# Reshaping a minibinder for a MerR-type protein

The binder covers a largely hydrophobic surface, edged with charged side chains, on an HTH merR-type domain-containing protein from Lentilactobacillus. All structures and binding effects described here come from calculation, not from laboratory measurement.

Target sequence: MGNPIGKFMDTDNLIFGIGQVSKITGVSSRSLRYWESQGYISTLKSDNEKQTSRQYNVQNLLKIFRIKHFQDEGYTLQGAVEQALKLQEQLPIVKHFMENQIQDIIIEEDRGIIDFGFVDDSKKQKILGIVDRNANSHFEIQDV

Starting binder, 67 residues: DSALIRYLRSEGFTAEEIDRVLAYIVKIQYYFEMFLVSGGEKKEKAREKLDRTIEDLLELIEEVRGR

In silico complex, binder last:
């Protein structure tokens, strides 16, 4: 299991109401409604598409957090949205790589080893991430 | 209700405590994302917030289990 906490706390099915989202993110419900009206964020569509039953999933919340983060750094709302979109495009690449490539974590006396699996489909070499006691890290290629 | 919410309820978490757990979980995921994509001072700040949020979640869990 490469990321056991992430797997154990699979949040894909969590649904939040606008009051909960406002409380979690610190963004007012009025701002959230405005951001949605401008197309900056989205909500889950339901068969009952009434305005008062807005629902948010975790990915919606993360986008709200990203926009708020850039606003707090001094971006305009529109600039913050642009920065949040750029970040949103980068994160799935990182997430998919980590979820798929970490095969094992091995604890040795003086170091930790992250097994990233085979370099390619030939299965002749593995990539290992080595983390020493000082949290310095490097990669090693191991012939199999 | 999701499997996570049912599990927390079965472990004795109140509705308010479940809301706090869910908020912590989302914040942990957010700060981990920021840690992964940031460098320098921003990366270090994300790490600190991630660590603090994890500690807060663990403190809540211990509080509930100690009742």

The binder's second helix makes most of the initial contacts, running from target Leu14 and Phe16 past Phe65 to Leu87 and Leu91. Each variant is built on the running best and compared with it.

## p.Leu22Tyr and p.Gln29Leu

What happens when the second helix takes a tyrosine at 22 and a leucine at 29?

The pair is predicted to be strongly damaging. Tyr22 touches target Leu14 and Phe16, as leucine did. Gln29 only grazed the target, whereas Leu29 packs against its Leu62, Ile102 and Phe116. The binder shifts, and its Glu33 leaves target Leu91. Either change could be responsible.

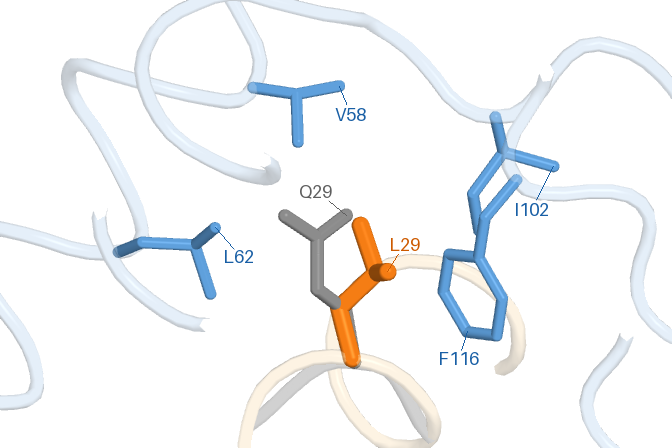
The p.Gln29Leu site near target Leu62, Ile102 and Phe116, with the old side chain gray, the new one orange and target residues blue. These views use one predicted model apiece and draw its polar contacts as dashes; the description keeps to bonds found in a majority of the models.

## p.Ser38Met

How does methionine fare in the loop after the second helix?

It is computed to be favorable and joins the running best. Ser38 had no lasting contact, but Met38 reaches target His69 and Leu87. The added nonpolar packing probably outweighs the loss of binder Tyr30's hydrogen bond to that histidine.

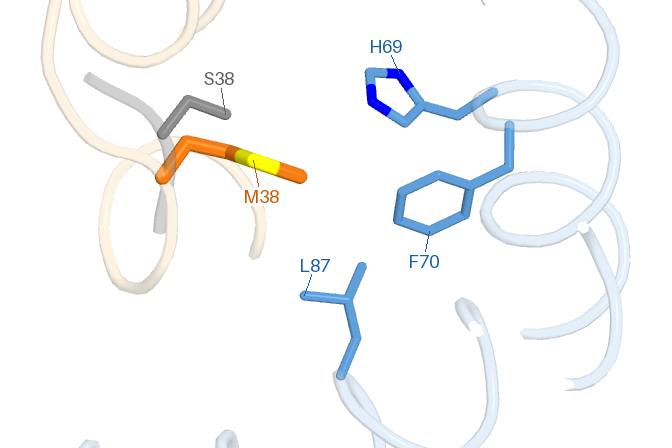
The p.Ser38Met site with target His69, Phe70 and Leu87.

## p.Glu33Asn and p.Arg65Tyr

What follows from replacing charged residues in the second and third helices?

The result is computed to be unfavorable. Binder Glu33 formed a salt bridge with target Arg66 and lay against Leu62 and Leu91, while the shorter, neutral Asn33 keeps only Leu91. Binder position 65 goes from no stable contact to brushing target Pro4. The lost bridge is a plausible cause, though not isolated.

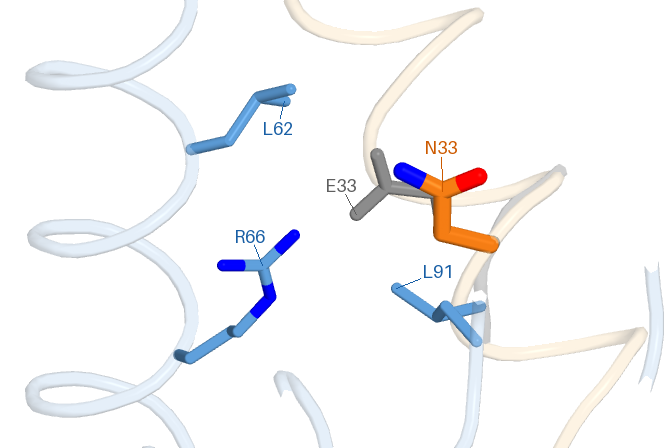
The p.Glu33Asn site with target Leu62, Arg66 and Leu91.

## p.Leu8Val and p.Leu22Trp

What if the first helix carries valine at 8 and the second tryptophan at 22?

This variant is predicted to be very damaging. Neither residue at binder position 8 holds a contact, and Trp22 keeps leucine's partners, target Leu14 and Phe16. The large ring may fit poorly, but the contacts do not show why.

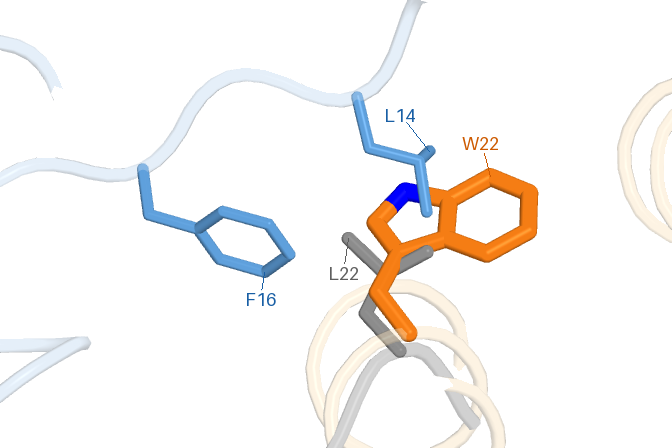
The p.Leu22Trp site with target Leu14 and Phe16.

## p.Leu8Glu

What does a negative charge do at position 8 of the first helix?

The change is computed to be unfavorable. Neither side chain touches the target consistently, yet the binder moves. Leucine may help hold the binder's own helices together, a role that suits glutamate poorly.

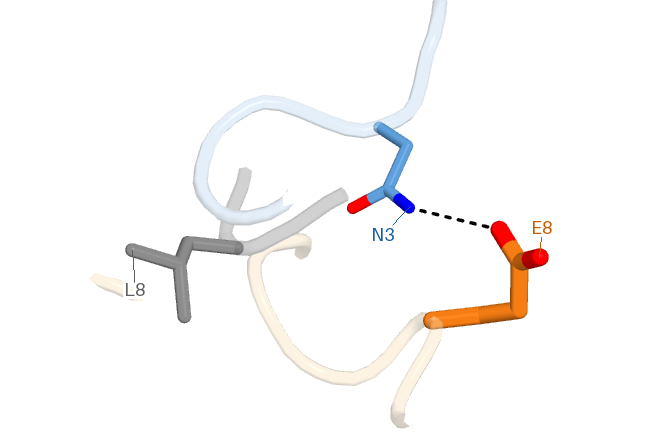
The p.Leu8Glu site near target Asn3, with the old binder overlaid on the new pose.

## p.Ser2Phe and p.Ile61Leu

How about a ring near the binder's N-terminus, with leucine in its third helix?

Together they are predicted to be damaging. Phe2 packs on target Asn13 and Leu14, which serine only skimmed, while binder position 61 has no firm contact before or after. The contacts leave the decline unexplained.

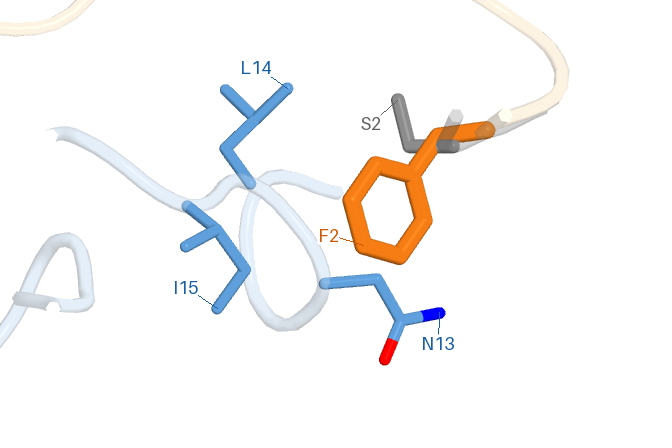
The p.Ser2Phe site with target Asn13, Leu14 and Ile15.

## p.Leu22Val and p.Lys42Tyr

What comes of a smaller residue at 22 and a tyrosine in the third helix?

The combination is predicted to be tolerated, with no real gain, and is not kept. Val22 still meets target Leu14 and Phe16. Tyr42 replaces lysine's salt bridge to target Glu73 with a hydrogen bond and packing, so that bridge looks dispensable.

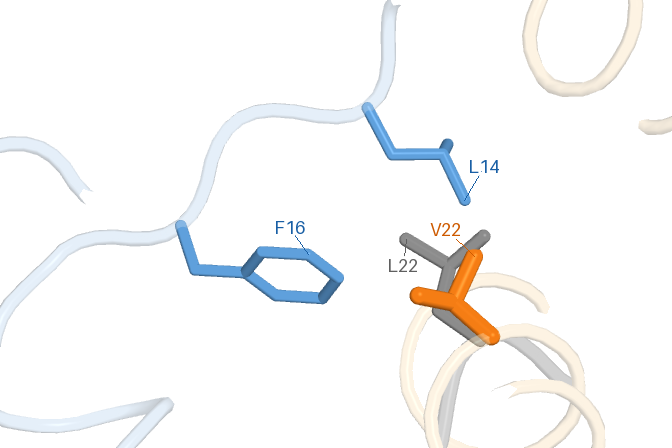
The p.Leu22Val site with target Leu14 and Phe16.

## p.Asp19Leu and p.Met38Asn

What if position 19 in the second helix turns nonpolar and loop position 38 turns polar?

The outcome is computed to be highly unfavorable. Binder Asp19 hydrogen-bonded to target Gln20, and Met38 rested on target His69 and Leu87. Leucine cannot make that bond and asparagine offers less nonpolar surface, but the variant cannot be placed reliably, so its contacts are unknown.

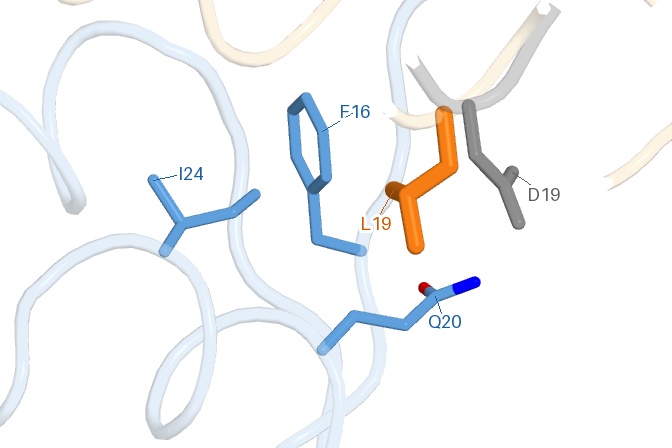
The p.Asp19Leu site with target Phe16, Gln20 and Ile24.

## p.Leu22Ile and p.Leu36Glu

How does the second helix respond to isoleucine at 22 and glutamate at 36?

Severe damage to binding is predicted. Ile22 retains target Leu14 and Phe16. The binder shifts, and its position 36 trades target Val94 for Ile93 and Phe139. A charge among such hydrophobic neighbors may be costly, although isoleucine could share the blame.

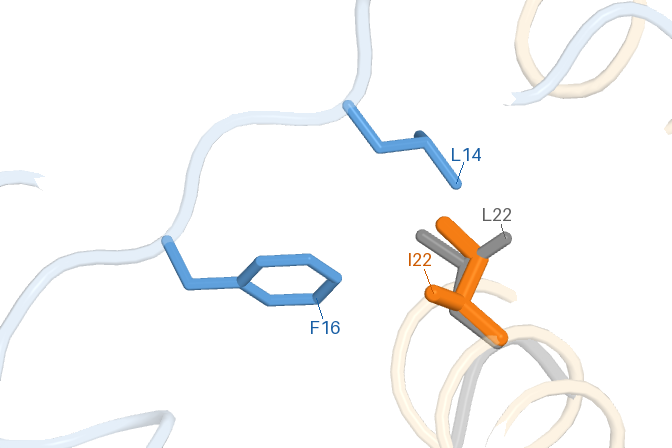
The p.Leu22Ile site with target Leu14 and Phe16, with the old binder overlaid.

## p.Leu22Phe

What does phenylalanine at 22 do on its own?

It is predicted to be strongly damaging, although it contacts target Leu14 and Phe16 just as leucine does. This isolated change suggests that the site accommodates rings poorly, which also fits the tyrosine and tryptophan variants.

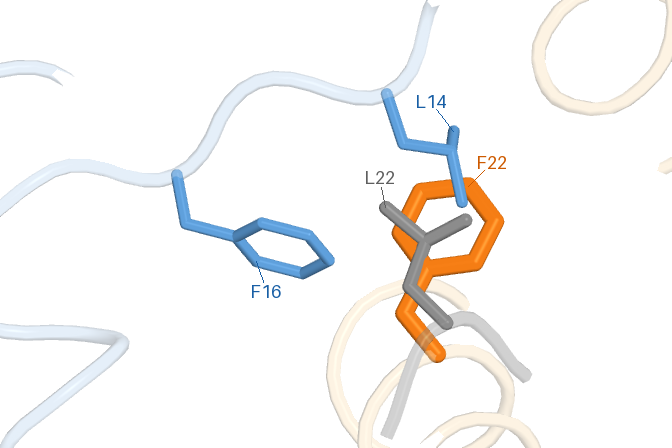
The p.Leu22Phe site with target Leu14 and Phe16.

## p.Leu36Phe and p.Lys42Val

What results from phenylalanine late in the second helix and valine early in the third?

The pair is computed to be favorable, and both changes are carried forward. Binder position 36 loses target Val94 without finding a steady partner, and Val42 packs on target His69 instead of bridging to Glu73. The binder repositions, gaining a backbone hydrogen bond from its Leu4 to target Phe8 and packing on Phe8 and Met9. These gains may offset contacts lost by binder Glu33 and Met34.

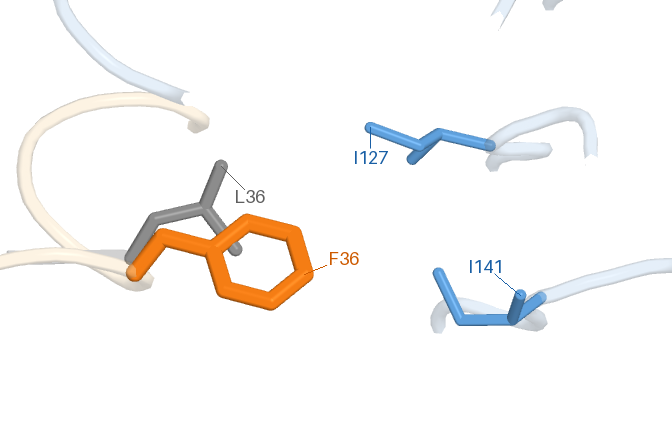
The p.Leu36Phe site near target Ile127 and Ile141, with the old binder overlaid.

## p.Tyr30Asp and p.Met34Thr

What happens with two small polar residues in the middle of the second helix?

They are computed to be very unfavorable. Binder Asp30 still touches target Phe65 and Arg66, but exchanges tyrosine's hydrogen bond to the Phe65 backbone for one to His69. Thr34 meets target His69, as methionine did. The pose changes and binder Val26 leaves target Phe16, perhaps because the shorter side chains fill the interface less well.

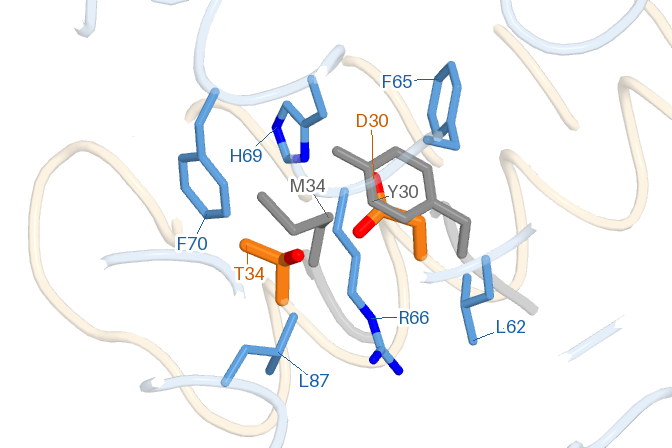
The p.Tyr30Asp and p.Met34Thr sites with target Phe65, Arg66, His69 and Leu87.

## p.Met38Phe and p.Glu55Ile

What is the effect of an aromatic residue in the loop and isoleucine in the third helix?

Both together are predicted to be tolerated, leaving the running best in place. Binder Met38 now touches target Phe70, and Phe38 adds His69 and Leu87. Ile55 reaches target Val131 and Ala135, where glutamate had no regular partner. Binder Tyr30 loses target Arg66, however, and the extra packing brings no net benefit.

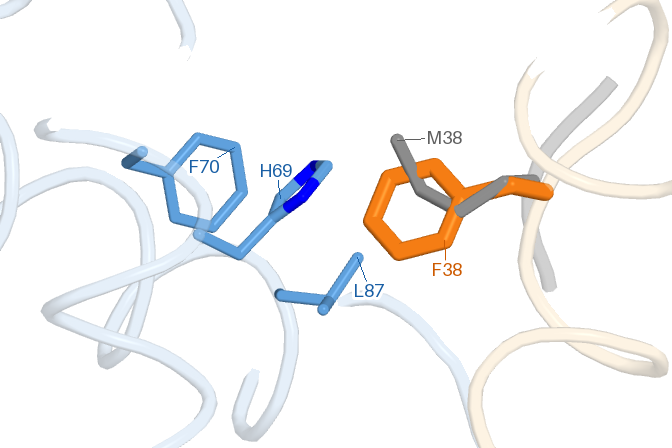
The p.Met38Phe site with target His69, Phe70 and Leu87.

## p.Ile25Ala and p.Ile61Gln

What if isoleucines in the second and third helices become alanine and glutamine?

This variant is predicted to be advantageous and becomes the running best. Binder Ala25 keeps target Met9 but gives up Ile102, and position 61 moves from target Ile5 to Phe8. As the binder resettles, its Leu4 loses the backbone hydrogen bond, while its Ile5, Tyr7 and Leu8 gain target Leu14, Lys7 and Phe8, respectively. Alanine may make room for this arrangement, but neither change is tested alone.

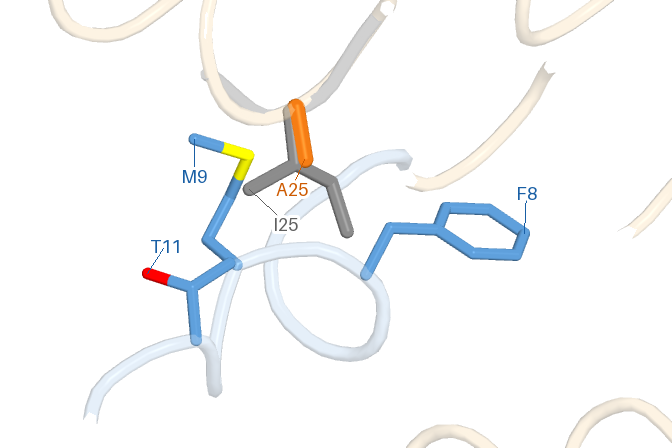
The p.Ile25Ala site with target Phe8, Met9 and Thr11, with the old binder overlaid.

## p.Ile5Val and p.Tyr30Phe

What follows from trimming a carbon in the first helix and a hydroxyl in the second?

The effect is computed to be sharply unfavorable. Binder Val5 hardly reaches target Leu14, which isoleucine packed against. Phe30 keeps target Phe65 and Arg66 and adds His69, while binder Val42 loses that histidine. Looser packing may contribute, but these modest differences do not fully explain so large a drop.

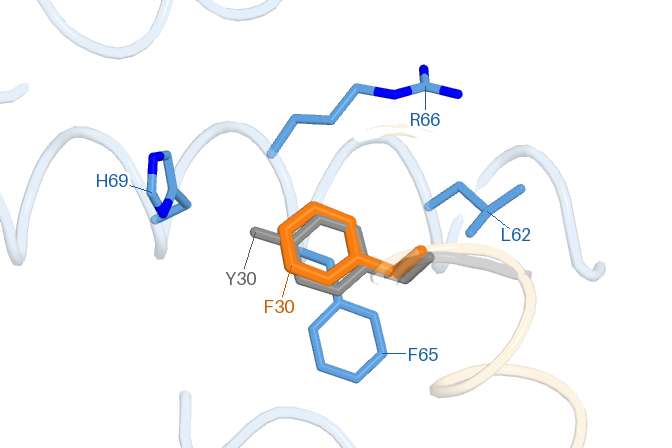
The p.Tyr30Phe site with target Phe65, Arg66 and His69.

## p.Gln29Leu and p.Met38His

How does leucine at 29 fare alongside histidine in the loop?

Heavy damage to binding is predicted. Binder Gln29 packed on target Met9 and hydrogen-bonded to Thr11, whereas Leu29 lies against target Ile102 and Ile105. Position 38 touches the target only faintly with either side chain. The binder slides, and its Val26 loses target Phe65. Both Leu29 variants shift toward target Ile102, hinting that glutamine helps set the pose.

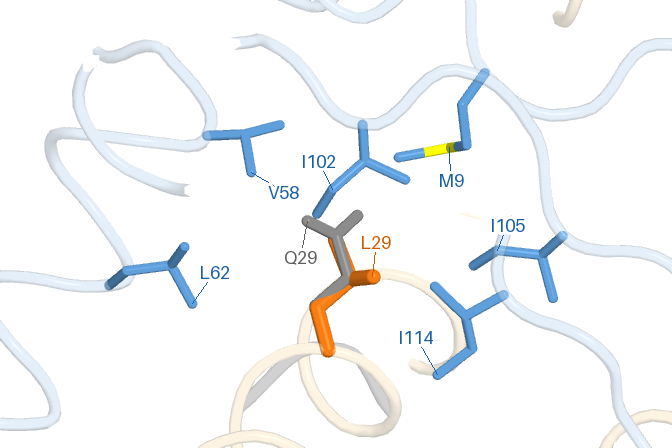
The p.Gln29Leu site with target Met9, Leu62, Ile102 and Ile105, with the old binder overlaid.

## The resulting design

The best design carries p.Ile25Ala, p.Leu36Phe, p.Ser38Met, p.Lys42Val and p.Ile61Gln. It is predicted to be far more favorable than the start, with a confidently modelled interface.

Final sequence: DSALIRYLRSEGFTAEEIDRVLAYAVKIQYYFEMFFVMGGEVKEKAREKLDRTIEDLLELQEEVRGR

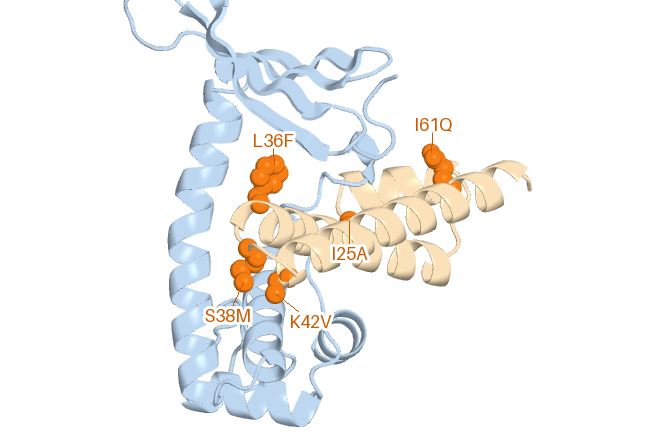
The final complex, with the target pale blue, the binder pale orange and changed side chains as orange spheres.

## What this target wants

The predictions favor a mostly nonpolar second helix. Binder position 22 suits a modest aliphatic residue, such as leucine, against target Leu14 and Phe16. Binder Val26 and Tyr30 cover target Phe65, while Phe36 and Val37 meet target Met98 and the Leu87–Leu91 patch. Methionine is preferred to serine at 38, and a small Ala25 accompanies a pose in which the binder's first and third helices pack around target Phe8.

The polar contacts that appear worth keeping are binder Gln29 with target Thr11 and binder Glu33 with target Arg66. The clearest things to avoid are a ring at binder position 22 and glutamate at 8. Evidence from paired changes also argues against leucine at 29, glutamate at 36, replacing Tyr30 and shortening Ile5. Extra contacts alone do not guarantee better predicted binding.